# A helical minibinder for a Thermoflexus HEAT repeat protein

The target is a HEAT repeat domain-containing protein from Thermoflexus sp., or possibly one domain of it. The site lies near the C-terminus of this sequence, on helices and a short connecting loop.

Target: MRPGRKSSCCCRGQLCVPQALPHLRRALKDKDPLVRIAAAGALGALRDPQALPRLRRALKNKDPLVRGAAAEALGQLHDPRALPRLLQALKNEDEFVRRAAAKSIGKLSPPEGQRGEILEDLAAMARSADFPPAEAAFEALWGLLTGETD

Starting binder: MSKKEEFKKGRKRFKKMYRESLKLNKEMKKLAKKNDKDDEEAEELFDEFKYAFVDALIDLIRGEDPEELLEELLEKAEEWLAKFKEFLKKLKE

Structure prediction before any mutation:
């Protein structure tokens, strides 16, 4: 028994953040894009790992504000499984989405065996003549240099 | 004083120089085209600089002694920016 009552999810008579998470995950599919944006932000701030598949899917949303919120939320989860979709988001037509993806890639800690490949992918993109994605890739490399990884 | 603070300042300076190099390259290409000059020299200079900056960043990420490497790279970046500015000045003539 820990201080209090630690089992899987026991919130007797207490406010419990985990009870809100299923509702937030469902809100990622809401018809209202403002609700989807808010849900993505909340799931990222609460670092809900079960939101990962839905947040990765939200990177393909037709609304760029939803895509950007999803990219930012994925960075807050610190889960390298988001890397492939975040790398694609560096090529997004929307500047906000590109910036959010770059910042989030800088926060992630790729597994040691994948680090070299990710760096080569980012380097190739940063050298390209397509400057908006190239600048975003440089920002991602810069984030990895800051040591914001675990 | 703090090695981390000096390294962080150096990284910010390096990033600023990279962004400046992108702006200078755009201006160089525009002037070369406007003056109907062969832009092969301008493209070569830009590629040399772009590759050097990206390679330097990769080396910093992978490096065993990033503080010393960053100082050396900052000096080289300033030399490269000076070359870009001099070339741009010649194109304006």
């Amino acid at each position: 028994m820990r201080p209090g009552r630690k089992s899987s999810c026991c919130c007797r008579g207490q406010l419990c953040v985990p009870q809100a998470l299923p509702h937030l995950r469902r809100a990622l599919k809401d018809k209202d894009p403002l609700v989807r944006i808010a849900a993505a932000g909340a799931l990222g701030a609460l670092r809900d790992p079960q939101a990962l598949p839905r947040l990765r899917r939200a990177l393909k949303n037709k609304d760029p504000l939803v895509r950007g919120a999803a990219a930012e939320a994925l960075g807050q989860l610190h889960d390298p499984r988001a890397l492939p979709r975040l790398l694609q988001a560096l090529k997004n037509e929307d500047e906000f989405v590109r910036r959010a993806a770059a910042k989030s890639i800088g926060k992630l800690s790729p597994p040691e065996g994948q680090r070299g490949e990710i760096l080569e992918d980012l380097a190739a993109m940063a050298r390209s003549a397509d400057f908006p994605p190239a600048e975003a890739a440089f920002e991602a490399l810069w984030g990895l240099l800051t040591g914001e990884t675990d | 004083m703090s090695k981390k603070e000096e390294f962080k300042k150096g990284r910010k300076r390096f990033k600023k120089m990279y962004r400046e190099s992108l702006k200078l390259n755009k201006e160089m290409k525009k002037l070369a085209k406007k003056n109907d000059k062969d832009d092969e020299e301008a493209e070569e200079l830009f590629d040399e600089f772009k590759y050097a900056f990206v390679d330097a960043l990769i080396d910093l990420i992978r490096g065993e002694d990033p503080e010393e490497l960053l100082e050396e790279l900052l000096e080289k970046a300033e030399e490269w920016l000076a070359k870009f500015k001099e070339f741009l000045k010649k194109l304006k003539e």

All structures and outcomes here reflect computer prediction rather than experiment. Each variant was built from, and compared with, the best design so far, called the current lead. Residues numbered below 100 belong to the binder, and those above 100 to the target.

## The first helix and Trp142

The first variant had glutamine in place of Arg11 and histidine in place of Lys15, neither of which had assignable contacts because the starting binder could not be reliably docked. Predicted affinity rose, making this the current lead. Both new residues lay against Trp142, and His15 hydrogen-bonded to it. Shorter, less charged side chains may suit that indole ring.

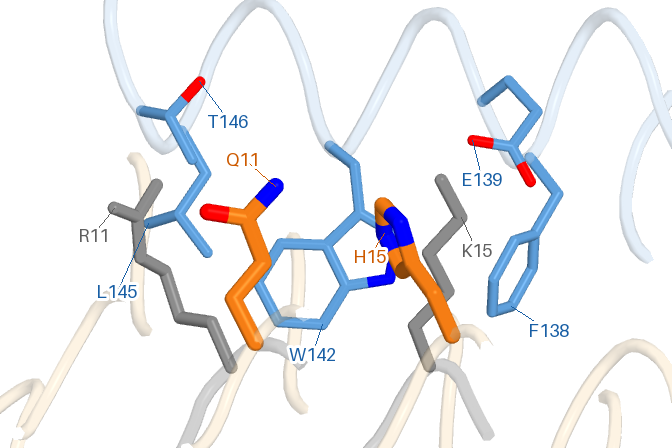
Glutamine in place of Arg11 and histidine in place of Lys15 near Trp142, with old side chains gray, new ones orange and target residues blue. Only one of the repeated predictions is pictured each time, with dashes for its possible hydrogen bonds; the discussion ignores those that don't recur across predictions.

## The second helix and its neighbors

Next came alanine in place of both Val54, which touched Ala123, Ala126 and Arg127, and Ile61, which touched Leu119, Leu141 and Leu145. Computed binding dropped sharply, leaving no reliable placement. Trimming both probably removed too much nonpolar contact.

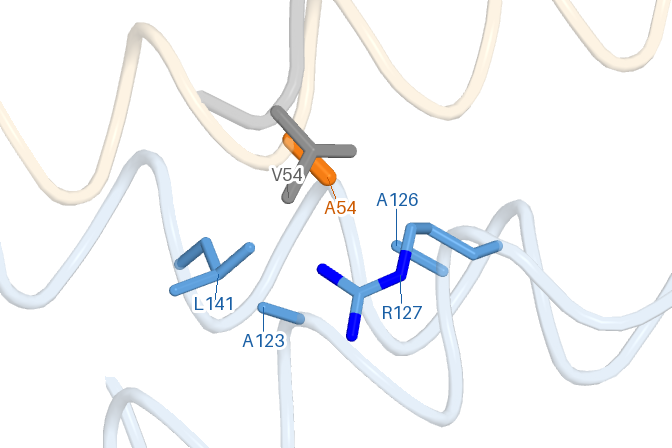
Alanine in place of Val54, with Ala123, Ala126 and Arg127.

Another variant carried tryptophan in place of Tyr51, which rested on Arg127, and tyrosine in place of Leu60, which rested on Leu145. It was a far poorer predicted binder, with no dependable orientation. Either larger ring may have crowded the interface.

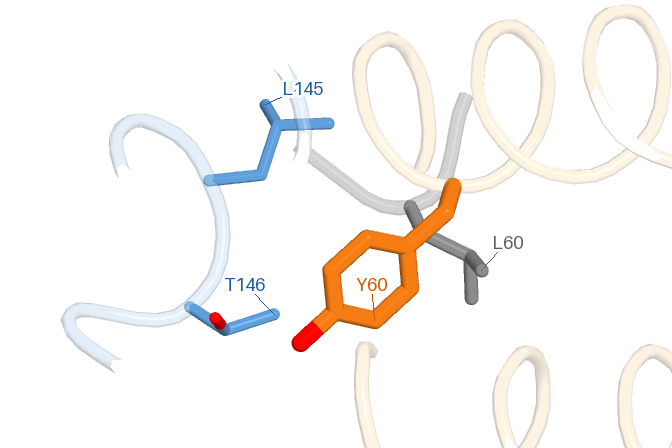
Tyrosine in place of Leu60, with Leu145 and Thr146.

Asparagine in place of His15, Trp142's partner, came with phenylalanine in place of Lys50 and tyrosine in place of Val54. Lys50 had hydrogen-bonded to the backbone of Arg127 and Ser128, beside Val54's alanine patch. The modelled interaction became much weaker and the docking uncertain. Phenylalanine cannot donate those bonds, and tyrosine may have been too large.

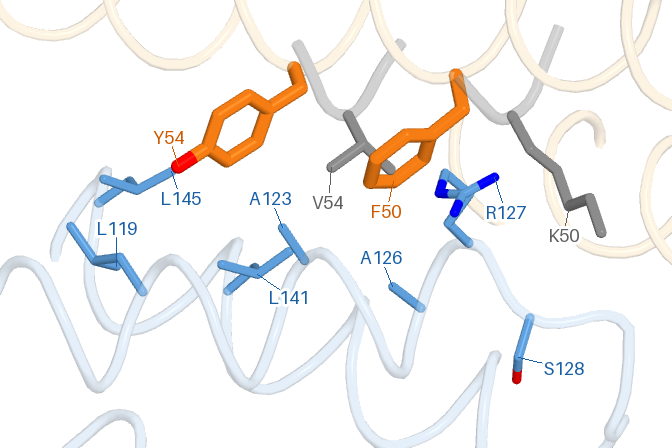
Phenylalanine in place of Lys50 and tyrosine in place of Val54, with Ala123, Ala126, Arg127 and Ser128.

Arginine in place of Tyr18, which lay on Phe138, was paired with tryptophan in place of Val54, over Ala123 and Ala126. Predicted affinity fell steeply, and no clear complex emerged. Both the lost aromatic pairing and the added bulk were plausible causes.

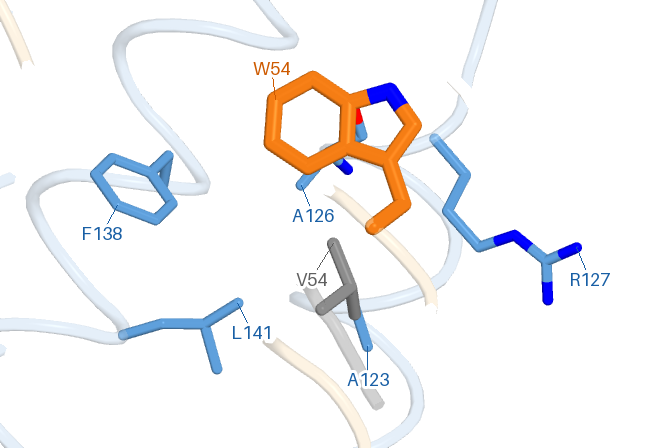
Tryptophan in place of Val54, with Ala123, Ala126 and Arg127.

One variant had glycine in place of Asp55, a salt-bridge partner of Arg127, and isoleucine in place of Leu57, which touched Phe138, Leu141, Trp142 and Leu145. Computed binding went down. Ile57 kept those neighbors, but Gly55 only grazed Arg127. Tyr51 gained a backbone hydrogen bond to Arg127, while Lys50 lost its bond there and Ile61 left Leu141. The missing salt bridge and glycine's low helix propensity may both have contributed.

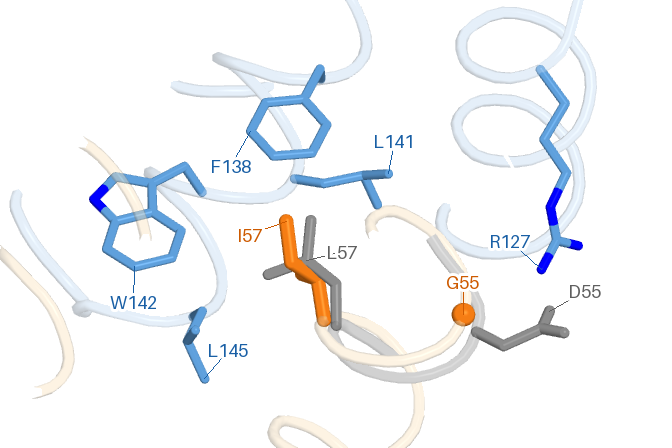
Glycine in place of Asp55 and isoleucine in place of Leu57, with Arg127, Phe138 and Leu141.

## Around Phe138 and Arg127

Lysine in place of Tyr18 and tyrosine in place of Phe53 changed two rings that rested on Phe138. The pair was expected to hurt badly, and the binder's position became uncertain. A charge and a hydroxyl may be costly to bury there.

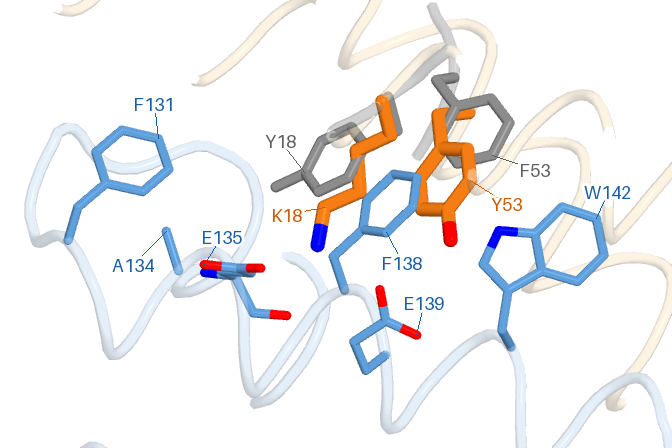
Lysine in place of Tyr18 and tyrosine in place of Phe53, overlaid on the earlier design's pose beside Phe138.

Arginine in place of His15, against Trp142, accompanied tyrosine in place of Asp55, opposite Arg127. Predicted affinity plunged, without a credible docked structure. Tyrosine could not keep the salt bridge, and arginine resembled the starting lysine, so either might have been responsible.

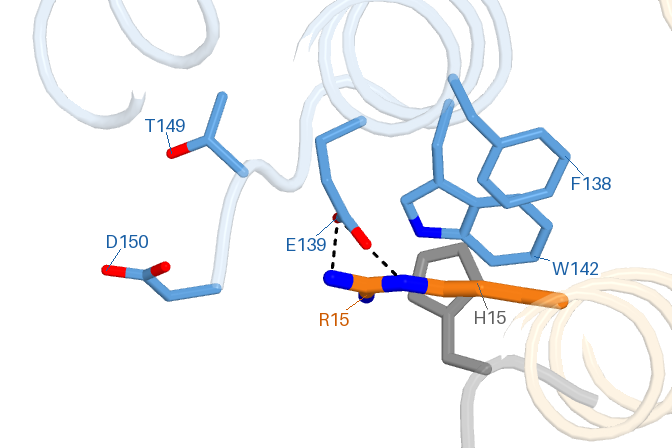
Arginine in place of His15, with Glu139 and Trp142.

Phenylalanine in place of Lys50, the backbone-bonding residue, was then combined with valine in place of Phe53, a neighbor of Phe138. The modelled interaction weakened greatly and had no settled geometry. The pair presumably sacrificed both hydrogen bonding and aromatic contact.

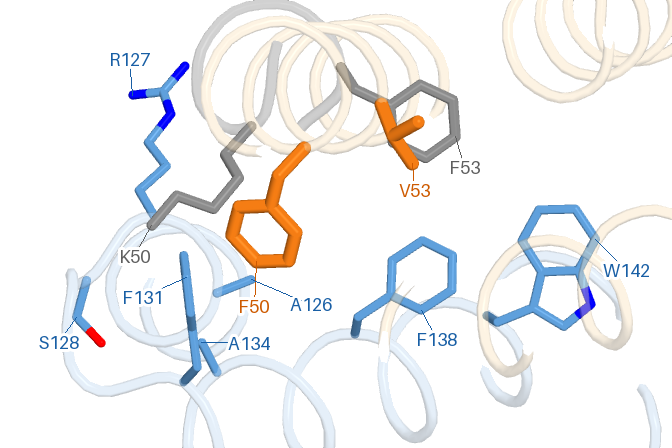
Phenylalanine in place of Lys50 and valine in place of Phe53, with Arg127, Ser128 and Phe138.

Histidine in place of Lys50, at the Arg127 and Ser128 backbone, came with alanine in place of Leu60, on Leu145. This was a poorer predicted binder. His50 touched Phe131 instead, perhaps being too short to reach the backbone. Ala60 still met Leu145 and Arg62 gained contact with Leu119, but His15 lost its hydrogen bond to Trp142.

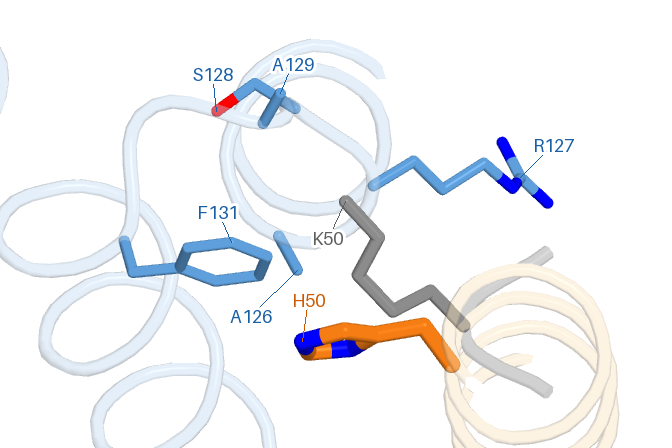
Histidine in place of Lys50, with Arg127, Ser128 and Phe131.

## From Phe131 to Leu145

Methionine in place of Gln11, which touched Trp142, was joined by glutamate in place of Arg19, which formed a salt bridge with Glu139. Computed binding went far down, and the binder could not be placed with confidence. The charge reversal probably turned attraction into repulsion, though methionine's share was unknown.

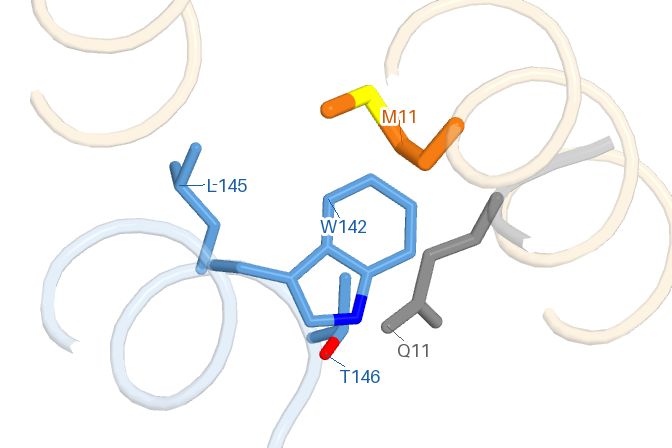
Methionine in place of Gln11, with Trp142 and Leu145.

The next variant had histidine in place of Leu22, which touched Phe131 and Glu135, and arginine in place of Leu57, amid Phe138, Leu141, Trp142 and Leu145. Predicted affinity fell heavily, with no trustworthy complex. Burying a charge in that hydrophobic cluster was the likelier problem.

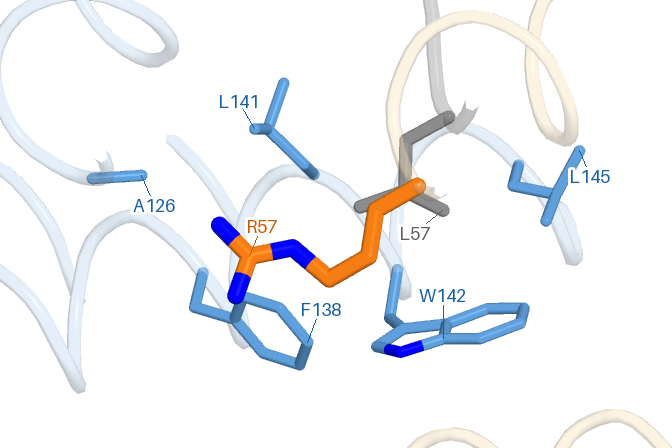
Arginine in place of Leu57, overlaid on the earlier design's pose among Phe138, Leu141, Trp142 and Leu145.

Tyrosine in place of His15, on Trp142, was tried with aspartate in place of Tyr51, on Arg127. The modelled interaction got weaker. Tyr15 touched Trp142 and Glu139 but hydrogen-bonded only to the latter, while Asp51 gained a salt bridge with Arg127. The lost bond to Trp142 may have outweighed these gains.

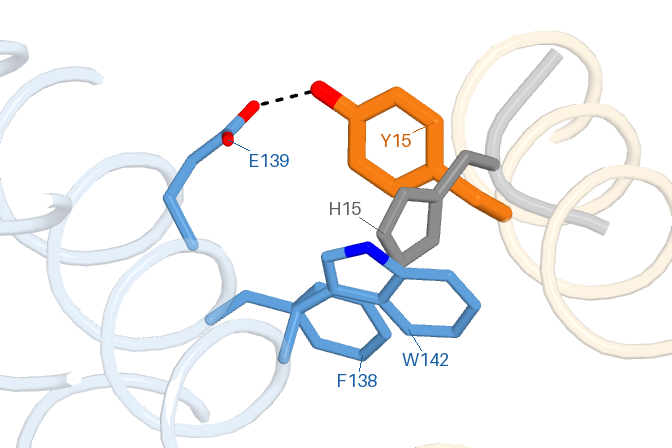
Tyrosine in place of His15, with Glu139 and Trp142.

Valine in place of Leu22, beside Phe131 and Glu135, came with arginine in place of Lys50, at the Arg127 and Ser128 backbone. Computed binding went up, and this became the current lead. Val22 only brushed Glu135, whereas Arg50 kept the backbone bonds and also reached Ala126 and Phe131. His15 additionally settled against Glu139. Arginine's broad, hydrogen-bonding tip may explain the gain, although the mutations were not separated.

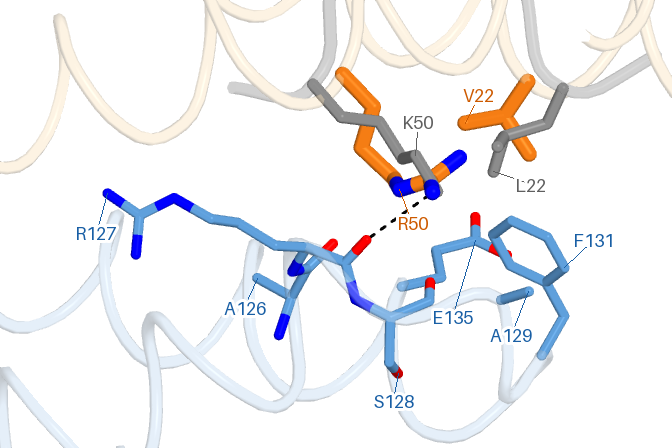
Valine in place of Leu22 and arginine in place of Lys50, with Arg127, Ser128, Phe131 and Glu135.

Tryptophan in place of His15, by then hydrogen-bonded to Glu139 and Trp142, was paired with leucine in place of Tyr18, on Phe138. The result was a much poorer predicted binder with no well-defined docking. Tryptophan may not have fit, and leucine removed an aromatic partner.

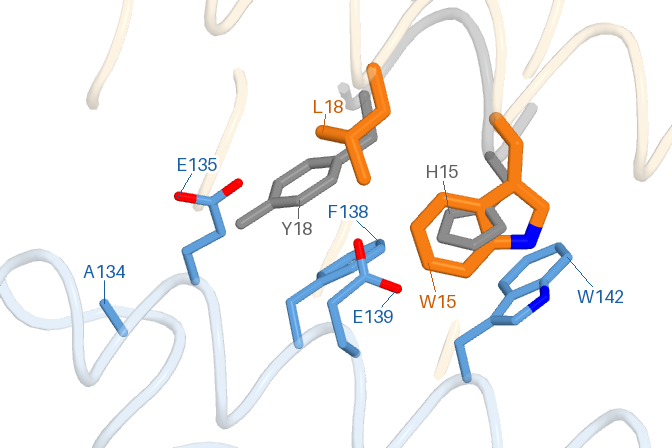
Tryptophan in place of His15 and leucine in place of Tyr18, overlaid on the earlier design's pose near Phe138, Glu139 and Trp142.

## The alanine patch and the rim

One variant combined arginine in place of Lys12, threonine in place of Val54 and valine in place of Ile58. Lys12 had skimmed Trp142; Val54 touched Ala123, Ala126, Arg127 and Phe138; and Ile58 touched Leu119, Ala123 and Leu141. Predicted affinity rose, and all three were carried forward. Arg12 remained marginal, Thr54 lost Phe138, and Val58 kept only Leu119. Threonine preserved valine's branched shape, but the contacts did not explain the gain.

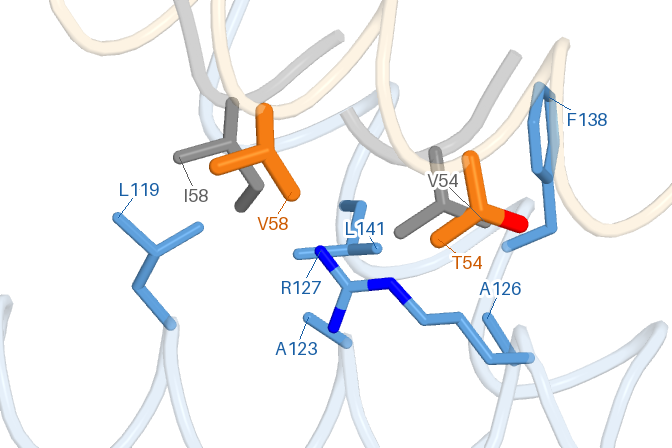
Threonine in place of Val54 and valine in place of Ile58, with Leu119, Ala123, Ala126 and Arg127.

Glutamate in place of Lys34, which had no persistent target contact, accompanied lysine in place of Tyr51, on Arg127. The modelled interaction got stronger, giving a new current lead. Glu34 also stayed clear of the target, Lys51 lay against the like-charged Arg127, and Arg62 lost a salt bridge with Glu120. These contacts offered no evident reason for the improvement.

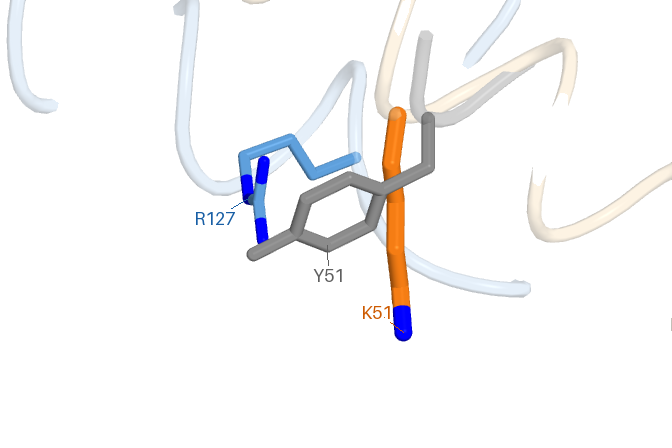
Lysine in place of Tyr51, with Arg127.

Tyrosine in place of Arg12, at the fringe of Trp142, came with glutamate in place of Thr54, against Ala123, Ala126 and Arg127. Computed binding collapsed, and the docking became unreliable. A longer, charged side chain probably fit poorly over the alanines.

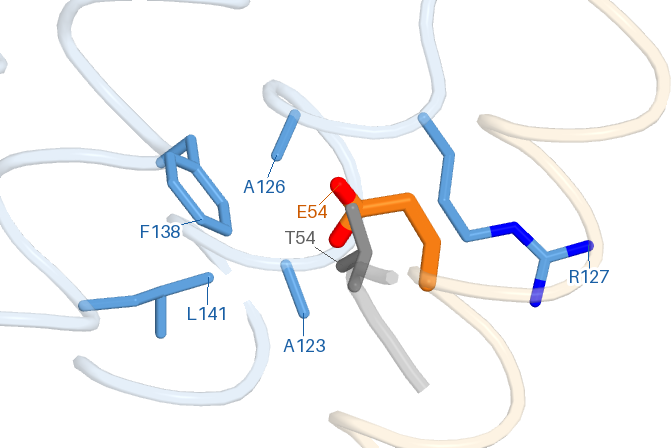
Glutamate in place of Thr54, with Ala123, Ala126 and Arg127.

## What the predictions favor

The best design overall carried Gln11, Arg12, His15, Val22, Glu34, Arg50, Lys51, Thr54 and Val58. It was a far better predicted binder than the start, with a confidently modelled interface.

Final binder: MSKKEEFKKGQRRFHKMYRESVKLNKEMKKLAKENDKDDEEAEELFDEFRKAFTDALVDLIRGEDPEELLEELLEKAEEWLAKFKEFLKKLKE

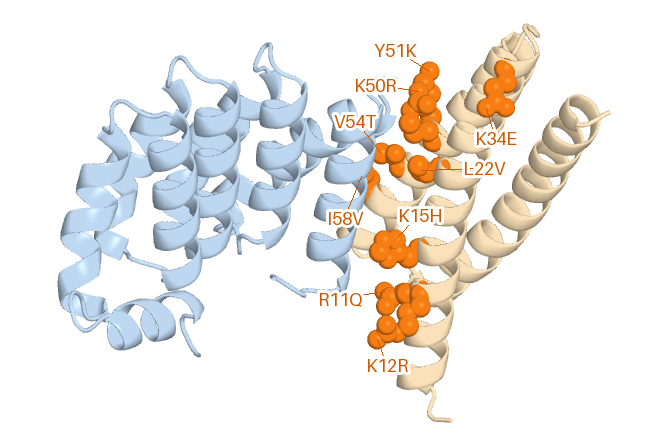
The final complex, with the target pale blue, the binder pale orange and side chains that differ from the start as orange spheres.

Mutations always came in groups, so single-position preferences are inferences. The predictions favor a hydrophobic center, with aromatic Phe14, Tyr18 and Phe53 on the target's Phe138, Phe46 on Phe131, and aliphatic Leu57, Val58, Leu60 and Ile61 covering its leucines. Position 54 appears to need a small branched residue, threonine or valine, over Ala123 and Ala126.

Around that center, they favor Gln11 and His15 against Trp142, Arg19 opposite Glu139, Asp55 opposite Arg127, and a long hydrogen-bond donor such as arginine at 50 for the Arg127 and Ser128 backbone. They argue against bulk or charge at 54, charge at 18 or 57, rings at 50, and giving up the salt bridges at 19 and 55.